# Fitting a minibinder to the sheet of a DUF4367 protein

The surface covered by this binder was a stretch of β-sheet and its neighboring loops on a DUF4367 domain-containing protein from *Halobacillus*. The strands offered leucine and valine side chains among polar ones, while the loops included a pair of prolines and a serine-rich segment.

Target sequence: MKKLLFIIALPMVLFGCNSQDGLQGFDSKELNQKLGDVSFQPKLPTELPFEVKQADFSQPPEVQQSVNTLNFDFYGEGKEHLSLLTVNGGEVSSTSEEEYQDVEIGSVSGAYFAHDSGDQTLRWKEEDIHYVLKFMGDQSETDVSKEDLIKTAEAFE

Starting minibinder, 84 residues: MEALYFKNKETKEIFPVFIPDEPETEPKYYRLGGSIPVSGLNAETGKVWVGDGKYPLIYELSIEEIREIAEEITYKEYISLLIQ

Every structure and change in binding here came from a computer model, with nothing measured at the bench. Each mutant added one substitution to the running best, initially the starting design.

## The central loop and second helix

Leu32 to Met, in the binder's central loop, was predicted to be neutral. Leucine had no consistent partner, and methionine only grazed the target's Pro60, Thr69 and Asn71. Elsewhere, one backbone hydrogen bond formed and another broke. Leucine stayed.

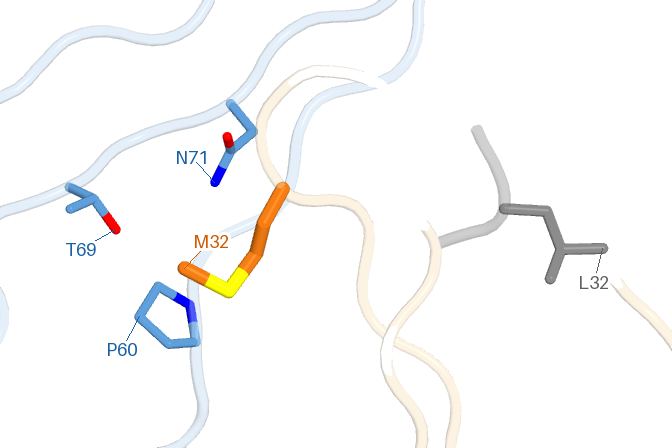
Leu32 to Met near target Pro60, Thr69 and Asn71, with the old binder overlaid on the new pose, the old side chain gray, the new one orange and target residues blue. Each close-up shows one of several predicted models, with close polar atoms joined by dashes; the text counts only contacts that most of the models share.

Tyr30 to Phe, in the same loop, also made no predicted difference and was set aside. Without its hydroxyl, the ring still rested on target Pro61 but lost Pro60, suggesting that the hydroxyl was dispensable.

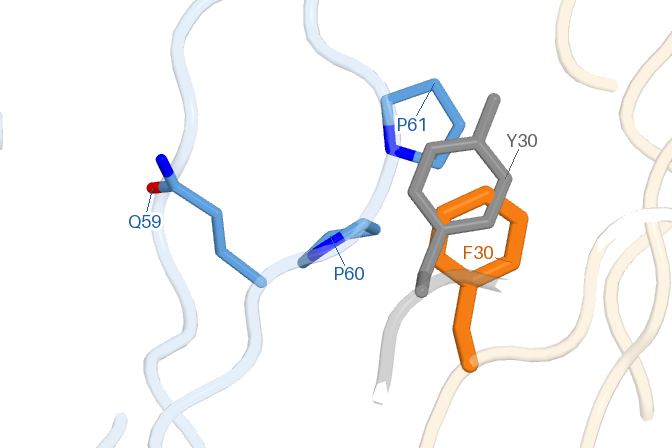
Tyr30 to Phe beside target Gln59, Pro60 and Pro61.

In the second helix, Ile83 to Leu left the design about as likely to bind, by the model. Both isomers nestled against target Val87, Val92 and His130. Leucine gave up the target's Gly90 and Glu91 but added a backbone hydrogen bond to its Arg123. Either hydrophobic shape seemed to fit, and isoleucine remained.

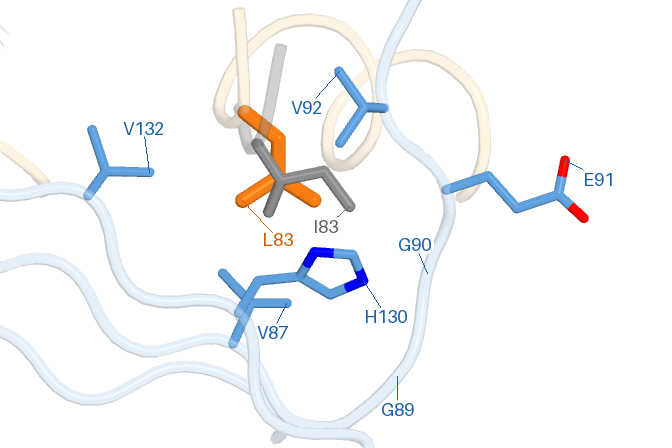
Ile83 to Leu among target Val87, Val92, His130 and their neighbors.

Leu32 to His was neutral in the prediction and was not kept. Where leucine had made no lasting contact, histidine merely brushed target Thr69 and Asn71.

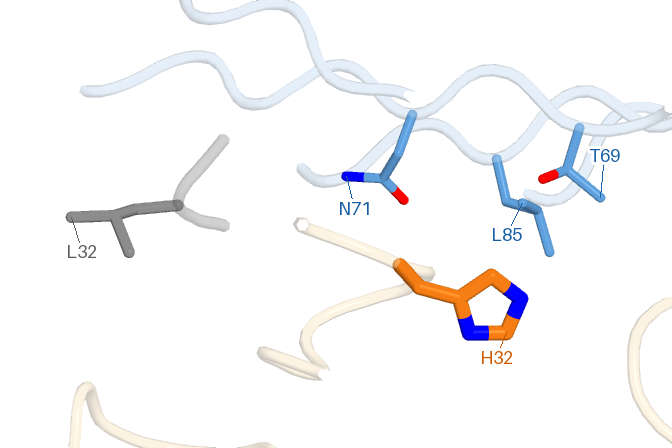
Leu32 to His near target Thr69, Asn71 and Leu85, with the old binder overlaid on the new pose.

The model was equally indifferent to Ile36 to Leu, so the starting design remained the running best. Neither side chain at this loop position engaged the target consistently.

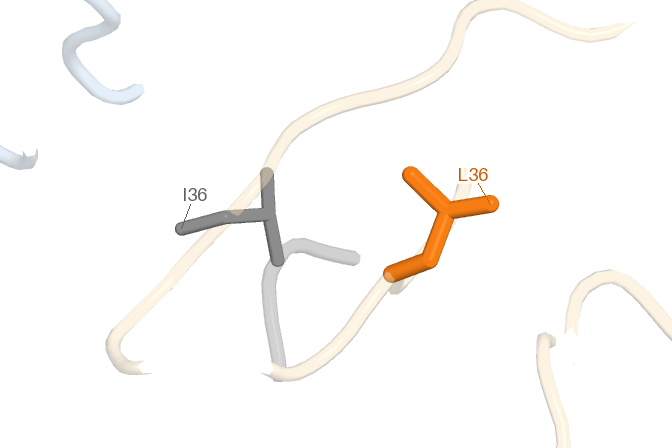
Ile36 to Leu, with the old binder overlaid on the new pose and no target residue close enough to draw.

Leu82 to Tyr was predicted to be strongly deleterious and was dropped. The helix's leucine had lain against target Leu85, whereas the mutant could not be placed reliably on the target. A bulky ring may have suited that spot poorly, but there were no trustworthy contacts to confirm it.

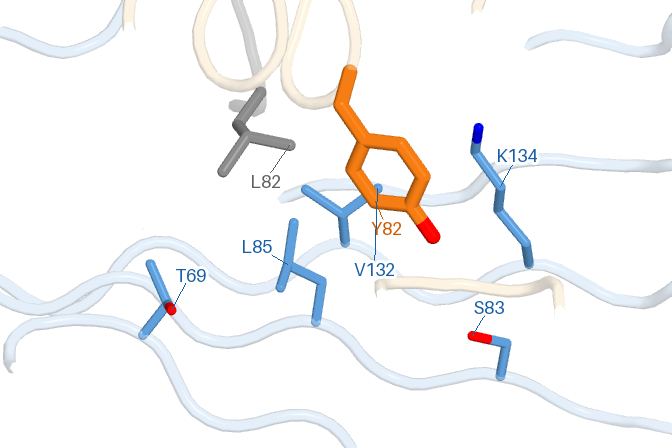
Leu82 to Tyr with target Thr69, Ser83, Leu85, Val132 and Lys134.

## The second strand and the helix's hydrophobic face

Phe18 to Tyr, in the binder's second strand, was predicted to be beneficial and became part of the running best. Phenylalanine had covered target Pro60, Pro61 and Val63, while tyrosine leaned only on Pro61. A hydroxyl can make a partly exposed ring more comfortable in water, but the contacts did not explain the gain.

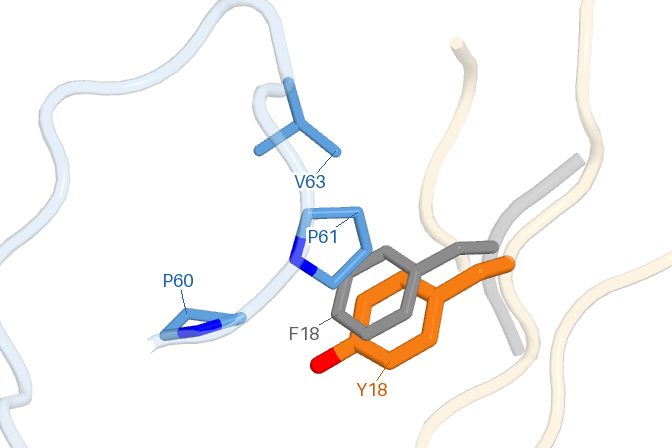
Phe18 to Tyr beside target Pro60, Pro61 and Val63.

Shortening Ile79 to Val made binding less likely, by the model. Isoleucine had pressed against target Val87, but valine, one carbon smaller, scarcely reached that residue or nearby Gly90. The helix probably needed the extra reach, since contacts gained elsewhere did not compensate. Isoleucine was retained.

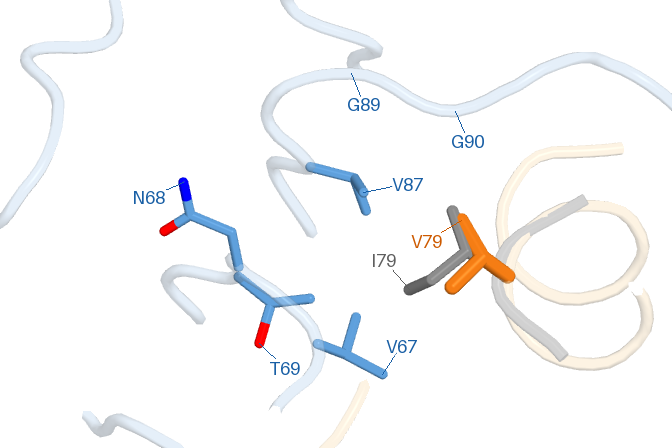
Ile79 to Val near target Val87, Gly90 and surrounding residues.

Leu82 to Tyr, now alongside binder Tyr18, was again predicted to be deleterious and was discarded. This time the ring sat on target Leu85, as leucine had. Binder Tyr75 lost a hydrogen bond to target Asn68 while other contacts appeared, hinting that the larger residue forced an unhelpful adjustment.

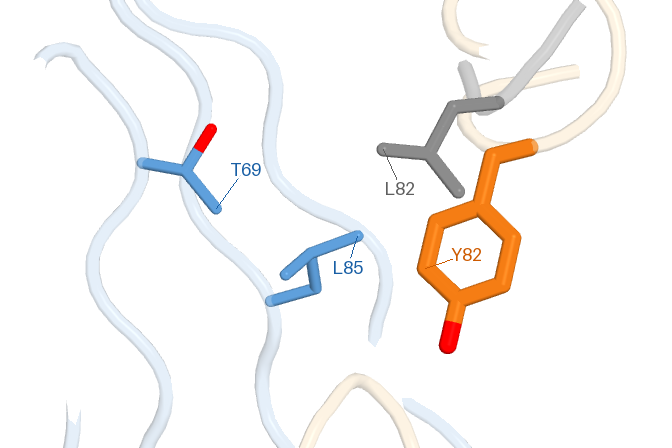
Leu82 to Tyr beside target Thr69 and Leu85.

## The loops and chain ends

Arg31 to His came out neutral in the model and was not adopted. Arginine had skimmed the target's Ser58, Asn71, Asp73 and Tyr75. Histidine hydrogen-bonded to the first two through its backbone, a kind of contact that requires no particular side chain.

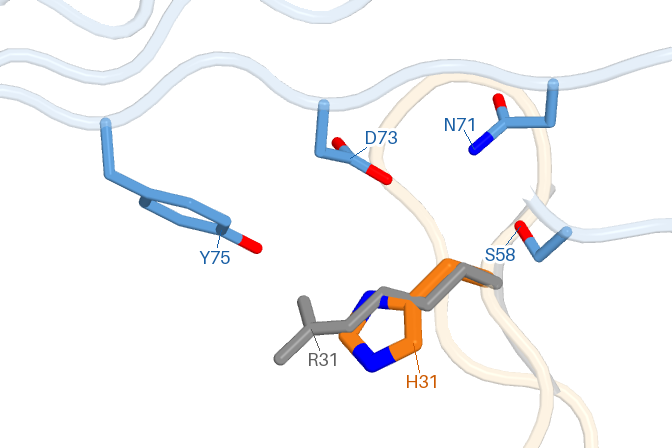
Arg31 to His near target Ser58, Asn71, Asp73 and Tyr75.

With Leu32 to Tyr, the model judged binding less likely, so leucine stayed. Light touches on target Thr69, Asn71 and Leu85 gave way to firmer contact with its Pro60 and Thr69, including a hydrogen bond to the threonine. The added contacts did not account for the decline, though the large ring may have seated the loop less well.

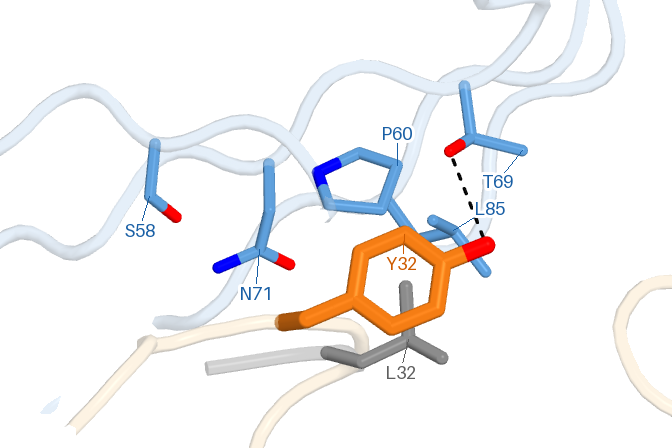
Leu32 to Tyr among target Ser58, Pro60, Thr69, Asn71 and Leu85.

At the binder's C-terminus, Gln84 to Ala had no appreciable predicted effect and was left behind. Both residues bonded to target Arg123 through the backbone, which may explain why the side chain could be trimmed. Binder Ser80 gained hydrogen bonds to target Ser93 and Ser94 without a net benefit.

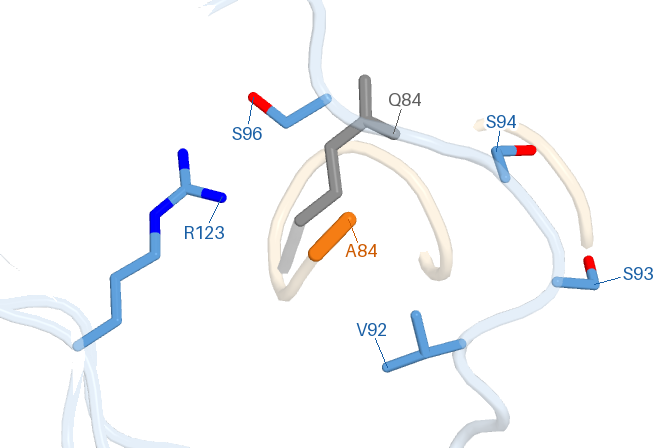
Gln84 to Ala near target Ser93, Ser94, Ser96 and Arg123.

Ser35 to Arg made the design more likely to bind, by the model, and joined Tyr18 in the running best. Serine had lacked a regular partner, and arginine came near target Lys134, a normally unfavorable pairing of positive charges. However, binder Arg31 gained a backbone hydrogen bond to target Asn71, and binder Leu32 settled onto target Leu85. The benefit may therefore have been indirect, through a better-seated loop.

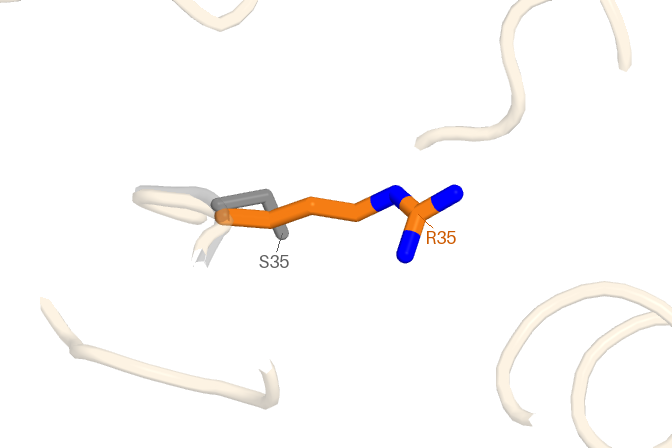
Ser35 to Arg, with no target residue close enough to draw.

Gly33 to Tyr was predicted to be severely deleterious and was rejected. Glycine's backbone had hydrogen-bonded to target Asn71 and Lys134. Tyrosine kept the first bond and laid its ring on target Leu85 and Val132, but binder Arg31 and Leu32 lost their newly gained contacts. Glycine fits tight spaces and unusual backbone angles, and the loop plausibly depended on that freedom.

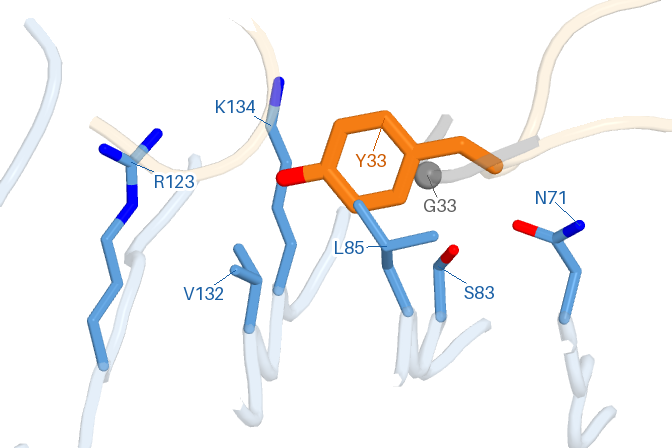
Gly33 to Tyr among target Asn71, Leu85, Val132, Lys134 and their neighbors.

At the N-terminus, Met1 to Val was neutral by the model, and methionine remained. Both covered target Pro61 and Val63, apparently supplying enough nonpolar surface despite their different shapes.

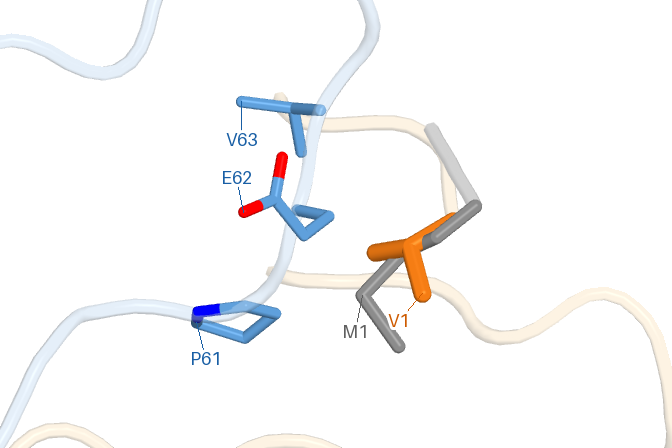
Met1 to Val beside target Pro61, Glu62 and Val63.

Leu32 to Ser left the design far less likely to bind in the model and was not carried forward. Leucine had rested on target Leu85, while serine only brushed target Asn71. Binder Gly34 also lost its backbone hydrogen bond to target Ser83. Methionine and histidine had been tolerated and tyrosine had not, so a medium-sized residue seemed to fit best, although those mutants were made before the loop acquired Arg35.

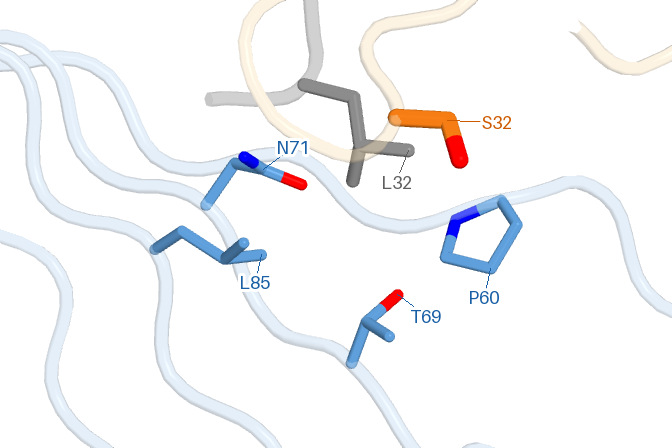
Leu32 to Ser near target Pro60, Thr69, Asn71 and Leu85.

Ser39 to Thr, another loop substitution, was predicted to be beneficial and was kept. Serine had made no persistent contact, and threonine, with its extra methyl group, just reached target Pro61. Binder Arg31 meanwhile lost its backbone bond to target Asn71, so the contacts offered little explanation.

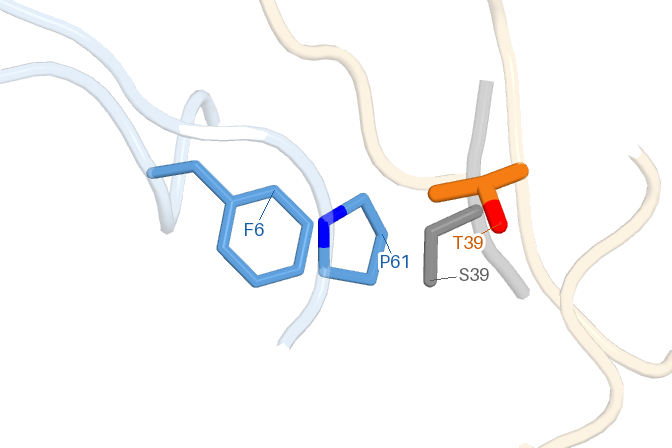
Ser39 to Thr near target Phe6 and Pro61.

## The whole interface

The overall best combined Phe18 to Tyr, Ser35 to Arg and Ser39 to Thr. By the model, it was far more likely to bind than the starting design, and its interface was predicted with confidence.

Final sequence: MEALYFKNKETKEIFPVYIPDEPETEPKYYRLGGRIPVTGLNAETGKVWVGDGKYPLIYELSIEEIREIAEEITYKEYISLLIQ

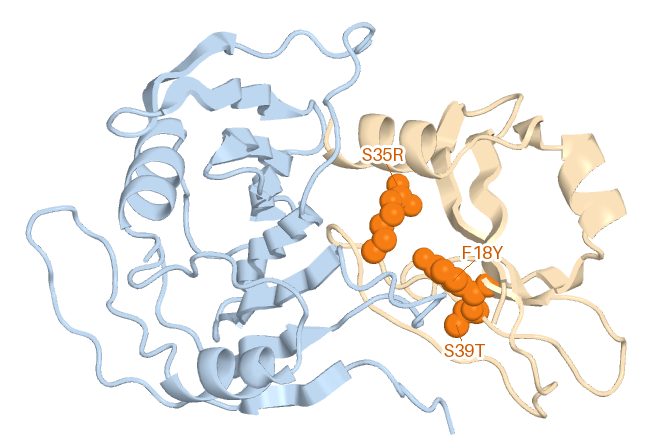
The final complex, with the target pale blue, the binder pale orange and the substituted side chains Tyr18, Arg35 and Thr39 as orange spheres.

Over the target's Pro60, Pro61 and Val63, the predictions favored a cover of aromatic and nonpolar groups, supplied by binder Met1, Ala3, Tyr18 and Tyr30. Tyrosine was preferred to phenylalanine at binder position 18, either served at 30, and threonine was preferred to serine at 39.

Along the target's Leu85, Val87 and Val92, they favored aliphatic side chains on the binder's helix: isoleucine at 79, leucine at 82 and either at 83. Beside these, binder Ser80 hydrogen-bonded to the backbone of the target's loop.

In the binder's central loop, they favored a medium-sized residue such as leucine at 32, glycine at 33 and arginine at 35, with the backbone bonding to target Ser58, Asn71 and Ser83. The substitutions to avoid were those that shrank binder position 79 to valine or 32 to serine, or put tyrosine at 32, 33 or 82, even where the ring made new contacts.